# Nanobody Mutations at the Surface of a RelE/ParE Family Toxin

The target was a type II toxin-antitoxin system RelE/ParE family toxin from a Flavobacteriales bacterium: MAKAVRWTPQAIDSYIEVLAWLRKQWTAKEEQHFVEDVERTVRYIVKFPRGFRSAGHARLREAPIKPYNLLLYRIDPAAIVIIGLFDMRRHPKALRHLKRGWREK

The starting binder was a 125-residue nanobody: QVQLVETGGGLVQAGGSLRLSCAASGRSFSLYAIAWFRQAPGTEREFVALINGYGTTEYADSVKGRFVISRDNDKNMAYLQMNSLKSEDTAIYYCGAGISVGTDPGYFEGSYAYWGQGTQVTVSS

Predicted complex (target, then binder):
């Protein structure tokens, strides 16, 4: 049975931040490609929750979204919880701090 | 951080029409997916319709052909035009703002972080 997908408020805000940045810097076509890549990646995660690289904790995974973004998610018993979306060039410190916090718990 | 307020609910006879409005405040309205959900007494909140930031729409099977969702990004508004209303459409209608993930009908309310307080729609026979 496919797991439900949930987005934390932080994840929603981070996704909107990336879209707002893309709209300023790139074309509408590039923005649309990003949206489609996120959707495709989430569909894949539902089918194969452990298909992407571990983020340093057994339940925490990271999925690349081209060209420089990571989708961070947690595997819970009944759900896939999207925790955030991070541009690795712009927010590498925030991503590392979040992963480190999970490992210590 | 988006605040949402629904208006336009009321009492209407079966076969009639009603237009709900969802007024948003906050930044980046045009980037959010906007959805309408409804809840009748004794039931869980049910997906009705969504419109993403690019104008793509999805509808629950029970309302296809009768309801039309739209948005006006310049005014930070979304709308639900409800036609050919039936008694089973009676519910509190909520608008939500969040992210549309994929094309799966009956989108989960967990994809929406921001919600209005709801507006009552009552369809009398």
């Amino acid at each position: 049975m496919a797991k439900a997908v949930r987005w934390t408020p932080q994840a929603i805000d981070s996704y909107i931040e990336v879209l707002a940045w893309l709209r300023k810097q790139w074309t509408a076509k590039e923005e649309q490609h990003f949206v489609e890549d996120v959707e495709r990646t989430v569909r894949y995660i539902v089918k194969f929750p452990r298909g992407f690289r571990s983020a340093g904790h057994a339940r925490l995974r990271e999925a690349p979204i081209k060209p420089y973004n990571l989708l961070l998610y947690r595997i819970d018993p009944a759900a896939i919880v999207i925790i955030g979306l991070f541009d690795m060039r712009r927010h590498p410190k925030a991503l590392r701090h979040l992963k480190r916090g999970w490992r210590e718990k | 951080q988006v605040q949402l307020v629904e208006t336009g609910g009321g009492l209407v006879q079966a076969g009639g029409s009603l237009r709900l409005s969802c007024a948003a405040s906050g930044r980046s309205f045009s980037l959010y997916a906007i959805a309408w959900f409804r809840q009748a007494p004794g039931t869980e909140r049910e997906f009705v319709a969504l419109i993403n930031g690019y104008g793509t729409t999805e509808y629950a099977d029970s309302v296809k052909g009768r309801f039309v969702i739209s948005r006006d990004n310049d005014k930070n508004m979304a709308y639900l035009q409800m036609n050919s209303l039936k008694s089973e459409d009676t519910a509190i209608y909520y608008c939500g703002a969040g992210i549309s993930v994929g094309t799966d009908p009956g989108y989960f309310e967990g994809s929406y972080a921001y919600w209005g307080q709801g507006t009552q729609v009552t369809v009398s026979s």

The site was mostly helical. It combined a hydrophobic patch (target Ile12, Tyr15, Ile16 and Leu19) with charged neighbors such as Asp13, Arg23 and Glu31, and a strand bearing Trp7 ran alongside. All structures and binding effects came from computation, not measurement.

Residues are numbered sequentially along each chain, not by an antibody scheme. Every mutation was in the binder. Each variant was built from and compared with the reference, the best design up to that point.

## 1. p.Ser30Tyr

Ser30, in CDR1, hydrogen-bonded to target Arg23. The mutation likely made the nanobody a looser binder than the starting design. The variant could not be placed reliably on the target, perhaps because the aromatic ring was too bulky for this position.

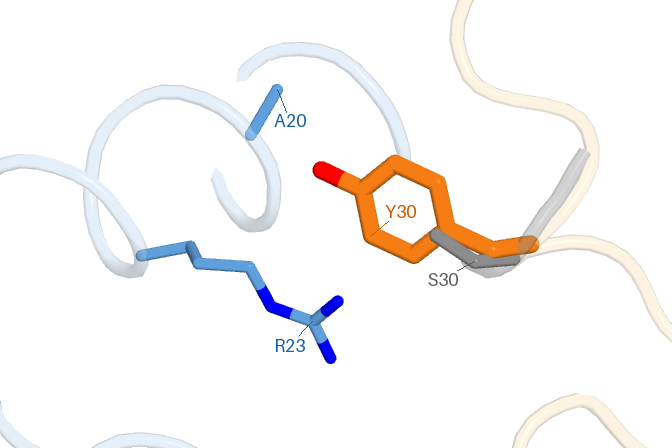
The p.Ser30Tyr mutation is shown beside target Ala20 and Arg23, with the old side chain gray, the new one orange and target residues blue. Here and below, any dashes link polar atoms that lie close in one sampled model; some don't hold up in repeat predictions, and the text doesn't count them.

## 2. p.Gly110Tyr/p.Tyr114Glu

In CDR3, Gly110 formed a main-chain hydrogen bond with the backbone of target Trp7, and Tyr114 hydrogen-bonded to target Asp13. The predicted effect on binding was unfavorable, and no dependable complex emerged. Crowding at the strand or repulsion between Glu114 and Asp13 could have been responsible.

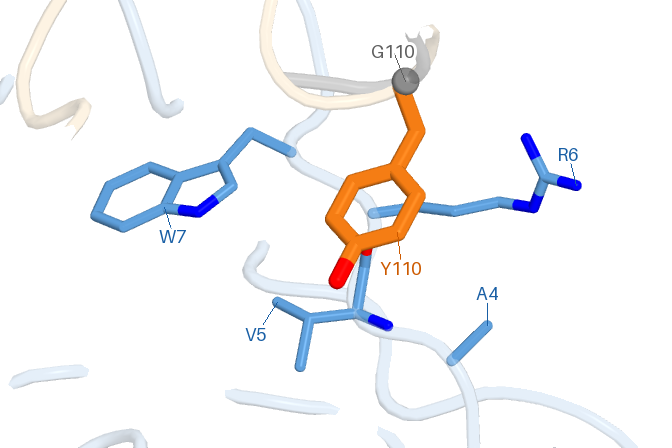
The p.Gly110Tyr mutation, overlaid on the reference pose, is shown with target Ala4, Val5, Arg6 and Trp7.

## 3. p.Tyr32Met/p.Ser111Phe

Tyr32 in CDR1 rested against target Ile16, while Ser111 in CDR3 grazed target Val5, Trp7 and Ile12. The variant's computed affinity was far lower than the reference's, and its binding mode was uncertain. Losing a rigid ring at 32 or adding bulk at 111 might each have disturbed the fit.

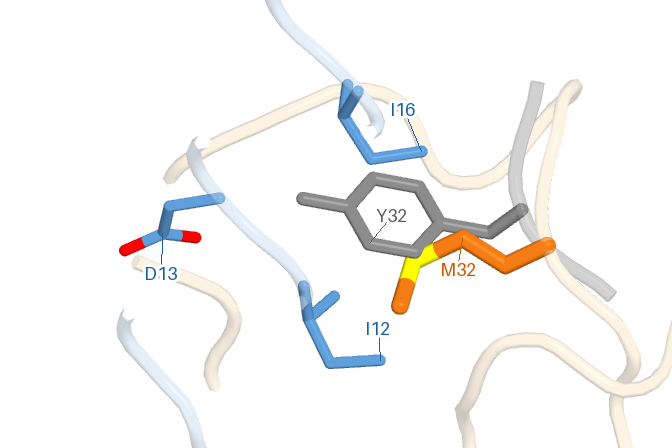
The p.Tyr32Met mutation is shown with target Ile12, Asp13 and Ile16.

## 4. p.Val101His/p.Phe108Ile

In CDR3, Val101 contacted target Trp7 and Val42, and Phe108 brushed target Val5. Adding these mutations was predicted to make binding tighter, so the variant became the reference. His101 lay against target Val35, Ile108 had no persistent partner, and binder Ala113 gained contact with target Ile12. The loop may have settled more comfortably, though neither mutation could be credited alone.

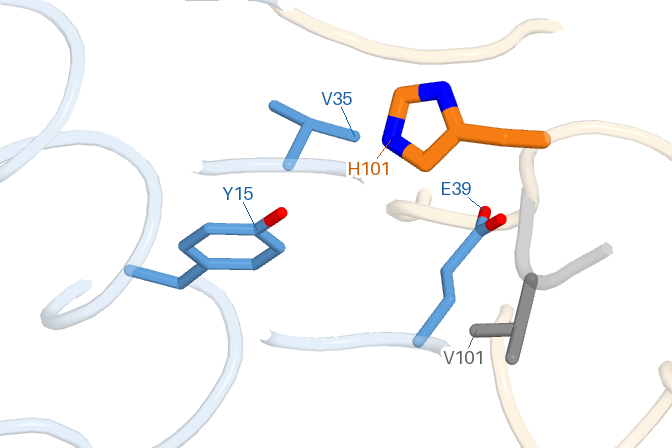
The p.Val101His mutation is shown with target Tyr15, Val35 and Glu39, the old binder overlaid on the new pose.

## 5. p.Gly110Arg

Gly110 was still paired with the backbone of target Trp7. Against the reference, the arginine variant likely lost on binding. The backbone bond disappeared, and Arg110 only skimmed target Ala4 and Val5, while other contacts came and went. Glycine, lacking a side chain, probably allowed a closer approach to the strand.

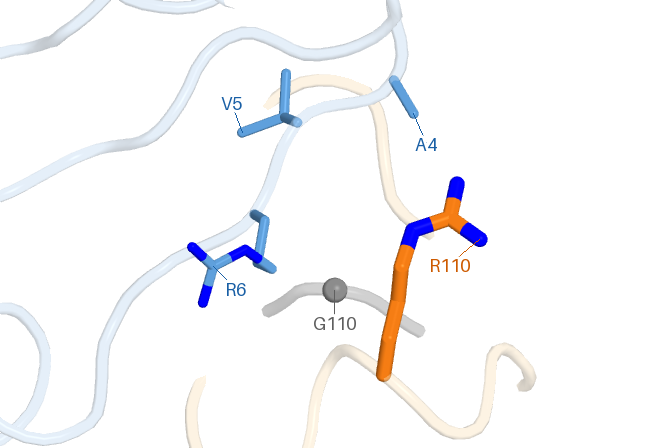
The p.Gly110Arg mutation is shown with target Ala4, Val5 and Arg6.

## 6. p.Ile99Val/p.Gly110Asp

Ile99 in CDR3 nestled among target Trp7, Ile12, Tyr15 and Ile16, and Gly110 held the strand. The pair of mutations likely produced a looser binder. Asp110 kept the backbone bond and touched target Arg6, but the shorter Val99 no longer reached Ile16. An underfilled patch or strain from replacing glycine could explain the loss.

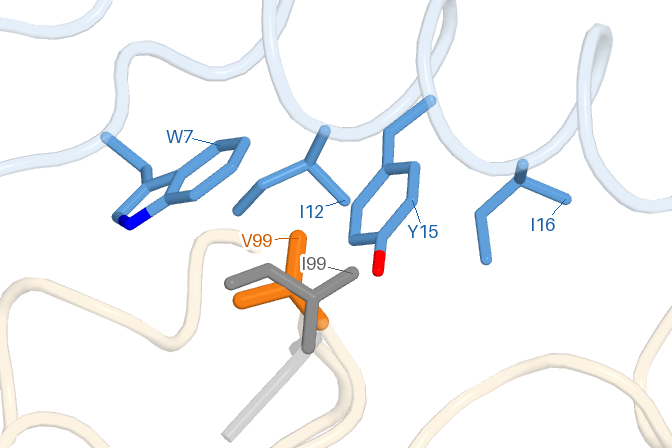
The p.Ile99Val mutation is shown with target Trp7, Ile12, Tyr15 and Ile16.

## 7. p.Tyr54Phe/p.Ile99Phe

Tyr54, in CDR2, hydrogen-bonded to target Glu31 and lay across Glu31, Gln32 and Val35; Ile99 filled the hydrophobic patch. The modelled effect was strongly unfavorable for binding. Phe54 kept the packing but lacked the hydroxyl for the bond. Phe99 retained Tyr15 and Ile16 but lost Trp7 and Ile12, suggesting that a flat ring fitted poorly.

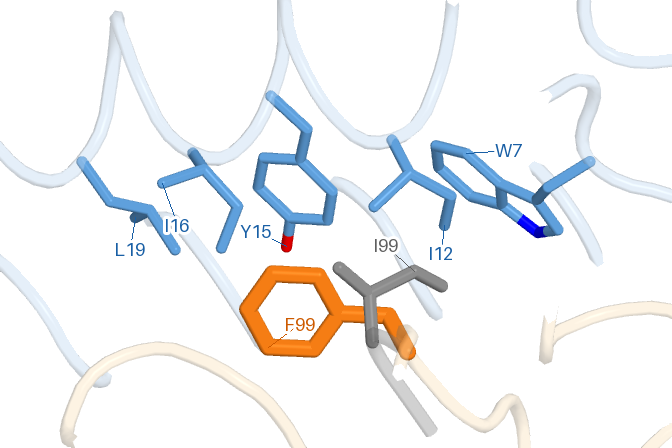
The p.Ile99Phe mutation is shown with target Trp7, Ile12, Tyr15, Ile16 and Leu19.

## 8. p.Tyr32Phe/p.Tyr107Thr

Tyr32 now leaned on target Ile12 and Ile16, whereas Tyr107 in CDR3 had no lasting partner. Predicted affinity was about the same, and the reference was retained. Phe32 preserved both contacts, Thr107 grazed target Val5, and binder Tyr54 lost target Val35. In this combination, the ring at 32 apparently sufficed.

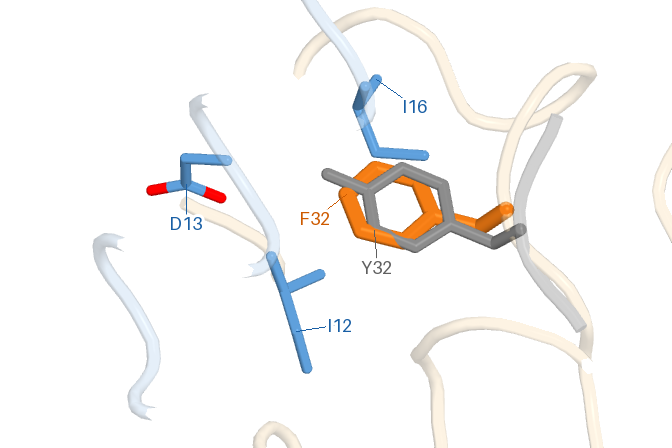
The p.Tyr32Phe mutation is shown with target Ile12, Asp13 and Ile16.

## 9. p.Thr103Tyr

Thr103, in CDR3, made glancing contact with target Glu39 and Arg43. Tyrosine was expected to leave binding little different, and it was not kept. The ring only brushed Arg43, suggesting a peripheral position. Binder Ser30 lost its bond to target Arg23, and Tyr54 its contact with Val35, at no evident net cost.

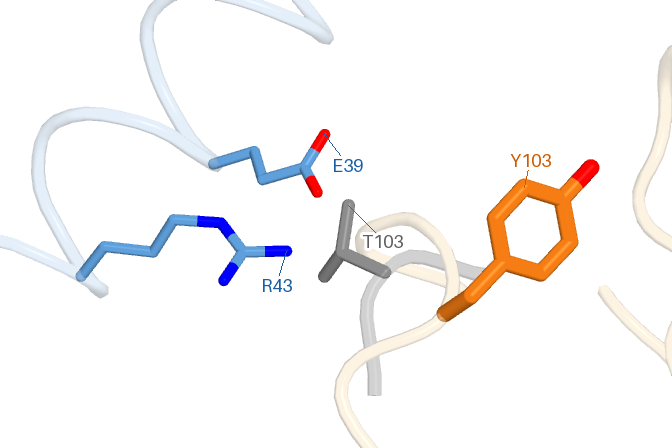
The p.Thr103Tyr mutation is shown with target Glu39 and Arg43.

## 10. p.Leu31Phe

Leu31, in CDR1, sat against target Ile16, Leu19, Ala20 and Arg23. Phenylalanine likely lost to the reference on binding. It touched the same residues, while binder Tyr32 gained a hydrogen bond to target Asp13 and Ala113 left target Ile12. These contacts offered no clear explanation.

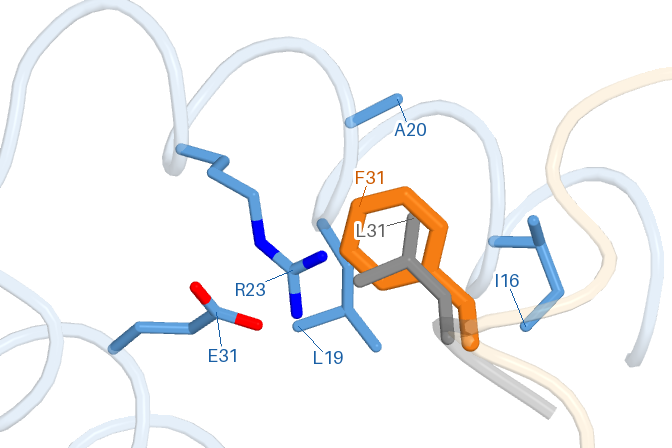
The p.Leu31Phe mutation is shown with target Ile16, Leu19, Ala20, Arg23 and Glu31.

## 11. p.Ser30Val

Ser30 hydrogen-bonded to target Arg23 in the reference. Valine likely made a far looser binder, with no trustworthy placement on the target. Variant 9 had lost that bond harmlessly, so the losses with both valine and tyrosine may instead reflect a loop position suited to a small polar residue.

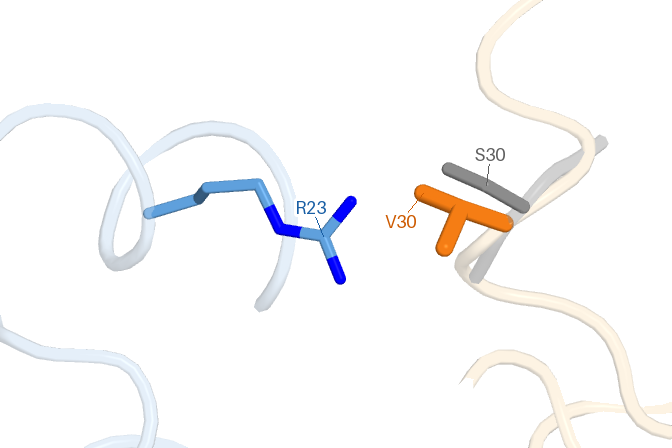
The p.Ser30Val mutation, overlaid on the reference pose, is shown with target Arg23.

## 12. p.Tyr32Leu/p.Gly98Ile

Tyr32 covered target Ile12 and Ile16, and Gly98 in CDR3 lightly touched Ile12. The predicted effect on binding was highly unfavorable, and the complex could not be modelled with confidence. As in variant 3, the ring at 32 was gone, but a branched side chain at 98 might also have caused crowding.

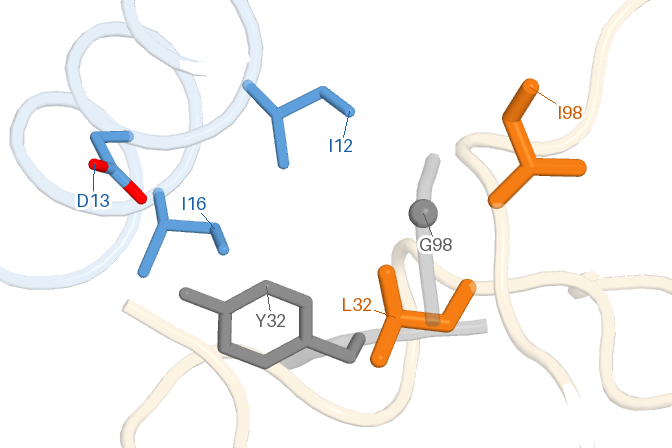
The p.Tyr32Leu/p.Gly98Ile mutations are shown with target Ile12, Asp13 and Ile16.

## 13. p.Tyr54Leu

Tyr54 bonded to target Glu31 and also contacted Gln32 and Val35. The leucine variant's computed affinity was essentially the same, so the reference stood. Leu54 lay against Glu31 and Gln32 without the hydrogen bond or the Val35 contact, implying that neither was essential.

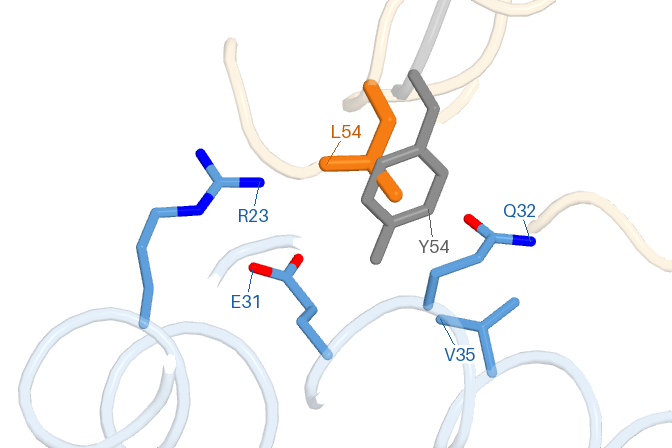
The p.Tyr54Leu mutation is shown with target Arg23, Glu31, Gln32 and Val35.

## 14. p.Tyr32Phe

Tyr32, which rested on target Ile12 and Ile16, was now mutated alone. Removing its hydroxyl was predicted to weaken binding. Phe32 kept both contacts, but the binder shifted: Leu31 traded target Ile16 and Ala20 for Tyr15 and Val35, Ser30 released Arg23, and Tyr54 bonded to Glu39. The hydroxyl may have helped position the binder, although the tie in variant 8 suggested that this depended on context.

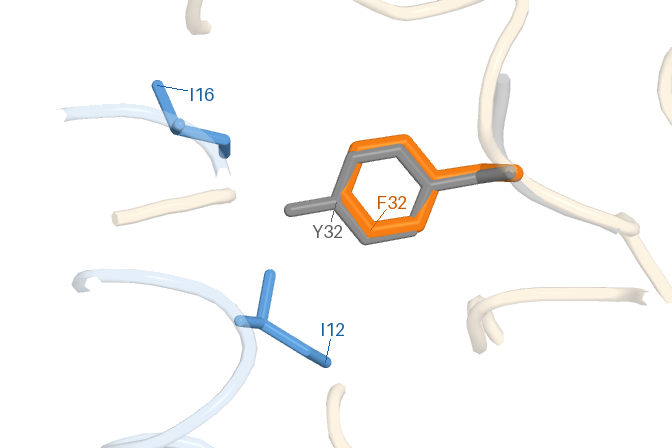
The p.Tyr32Phe mutation is shown with target Ile12 and Ile16, the old binder overlaid on the new pose.

## 15. p.Tyr54Phe/p.Ile99Met

Tyr54 bonded to target Glu31, and Ile99 spanned target Trp7, Ile12, Tyr15 and Ile16. Against the reference, the variant likely lost on binding. Phe54 again gave up the hydrogen bond, and Met99 lost Trp7. The penalty was smaller than in variant 7, which differed only at 99, so flexible methionine apparently suited the patch better than phenylalanine.

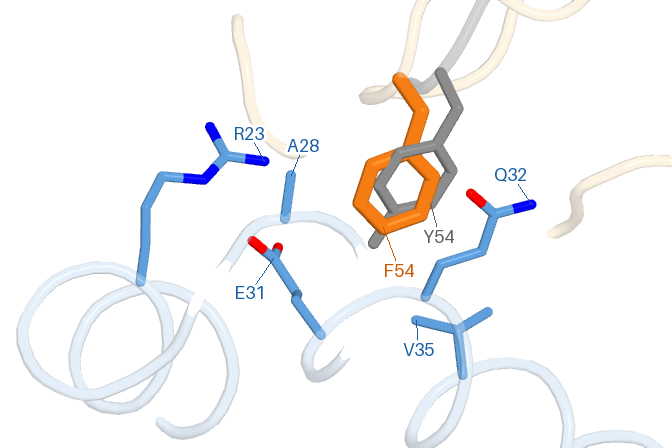
The p.Tyr54Phe mutation is shown with target Arg23, Ala28, Glu31, Gln32 and Val35.

## 16. p.Ser100Ala/p.Gly110Ser

Ser100 in CDR3 grazed target Glu39, and Gly110 paired with target Trp7. These mutations likely made a looser binder. Ala100 still grazed Glu39, while Ser110 lost the Trp7 bond and instead bonded to the backbone of target Val5. Every variant replacing Gly110 had fared worse, consistent with a need for glycine's compactness or flexibility, though only arginine was tested alone.

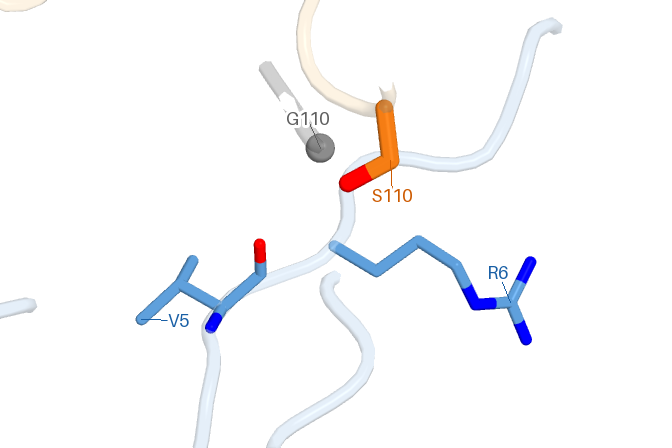
The p.Gly110Ser mutation is shown with target Val5 and Arg6.

## 17. p.Ser28Arg/p.Gly102Lys

Ser28 in CDR1 skimmed target Ile16 and Ala20, and Gly102 in CDR3 had no stable contact. The predicted effect on binding was strongly favorable, and the variant became the reference.

Arg28 lay along target Ile16, Glu17 and Ala20 and formed a salt bridge with Glu17, while Lys102 just reached target Glu39. Binder Tyr32 gained a hydrogen bond to target Asp13, although Ser30, Tyr54 and Ala113 each lost a contact. Positive charge near these acidic residues probably helped, but the two mutations were not separated.

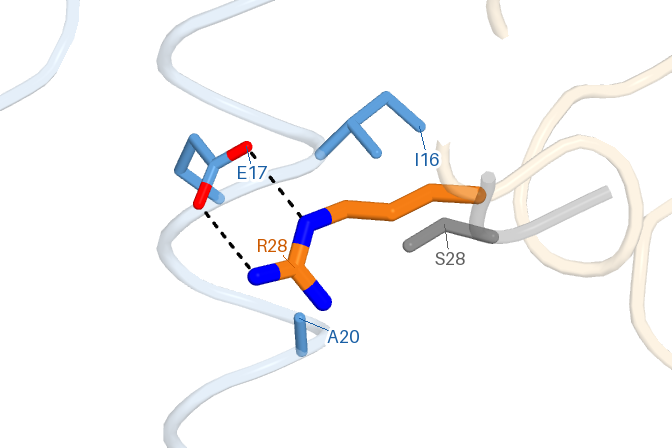
The p.Ser28Arg mutation is shown with target Ile16, Glu17 and Ala20.

## 18. p.His101Asn

In the new reference, His101 rested against target Trp7. With asparagine, the modelled affinity was lower. Asn101 contacted target Glu39 instead; binder residues 102 to 104 gained contacts, and Tyr107 lost target Val5. The histidine ring may have supplied packing that the smaller amide could not replace.

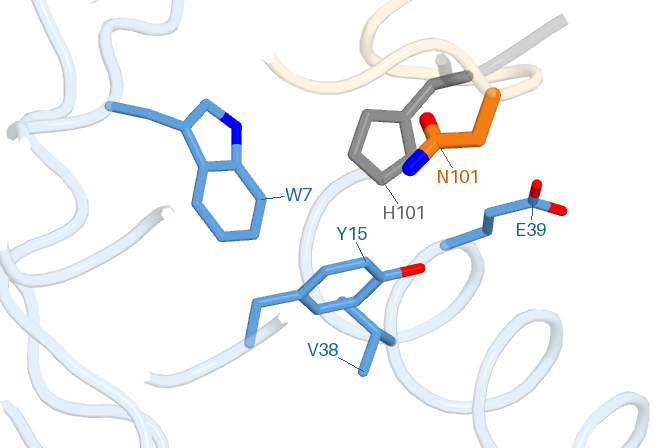
The p.His101Asn mutation is shown with target Trp7, Tyr15, Val38 and Glu39.

## 19. p.Ser111Asp

Ser111 lightly touched target Trp7 and Ile12. Aspartate was expected to make binding tighter, and this variant became the reference. Asp111 hydrogen-bonded to Trp7, plausibly accepting from the indole NH and reinforcing the neighboring Gly110 backbone bond.

Binder Lys102 also gained contact with target Val35, and Asp104 formed a backbone hydrogen bond to target Glu39, though this brought like charges close. Binder Tyr54 and Tyr107 each lost a packing contact.

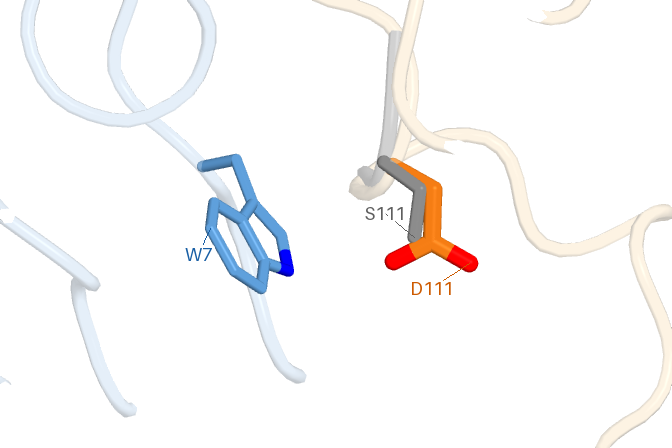
The p.Ser111Asp mutation is shown with target Trp7.

## The final design and the target's preferences

The best design, variant 19, carried p.Ser28Arg/p.Val101His/p.Gly102Lys/p.Phe108Ile/p.Ser111Asp. It was predicted to bind far better than the starting nanobody, with a confidently modelled interface.

Its sequence was: QVQLVETGGGLVQAGGSLRLSCAASGRRFSLYAIAWFRQAPGTEREFVALINGYGTTEYADSVKGRFVISRDNDKNMAYLQMNSLKSEDTAIYYCGAGISHKTDPGYIEGDYAYWGQGTQVTVSS

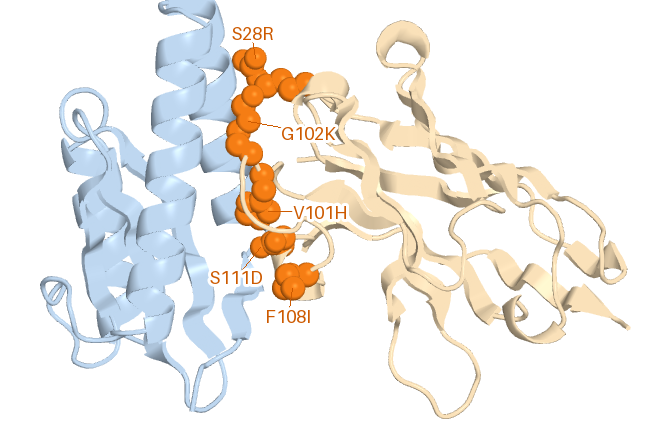
The final complex is shown with the target pale blue, the binder pale orange and side chains differing from the start as orange spheres.

The predictions favored a closely fitted hydrophobic center, with binder Leu31, Tyr32 and Ile99 covering the patch around target Ile12, Tyr15 and Ile16. At target Trp7, they favored glycine at 110 for backbone pairing and a hydrogen-bond acceptor, aspartate, at 111. Histidine was preferred to asparagine at 101.

Around this center, they favored polar partners for the target's charges. In the final model, binder Arg27 and Arg28 formed salt bridges with target Glu17, and Tyr32 and Tyr114 bonded to Asp13. Lys102, introduced together with Arg28, joined Thr103 and Asp104 around target Glu39, and Asp104 paired with target Arg43. Positions 54 and 103 tolerated the single substitutions tried.

The predictions argued against larger, more hydrophobic residues at 30 and phenylalanine at 31. They also disfavored replacing Tyr32, Ile99 or Gly110, although much of that evidence came from paired mutations.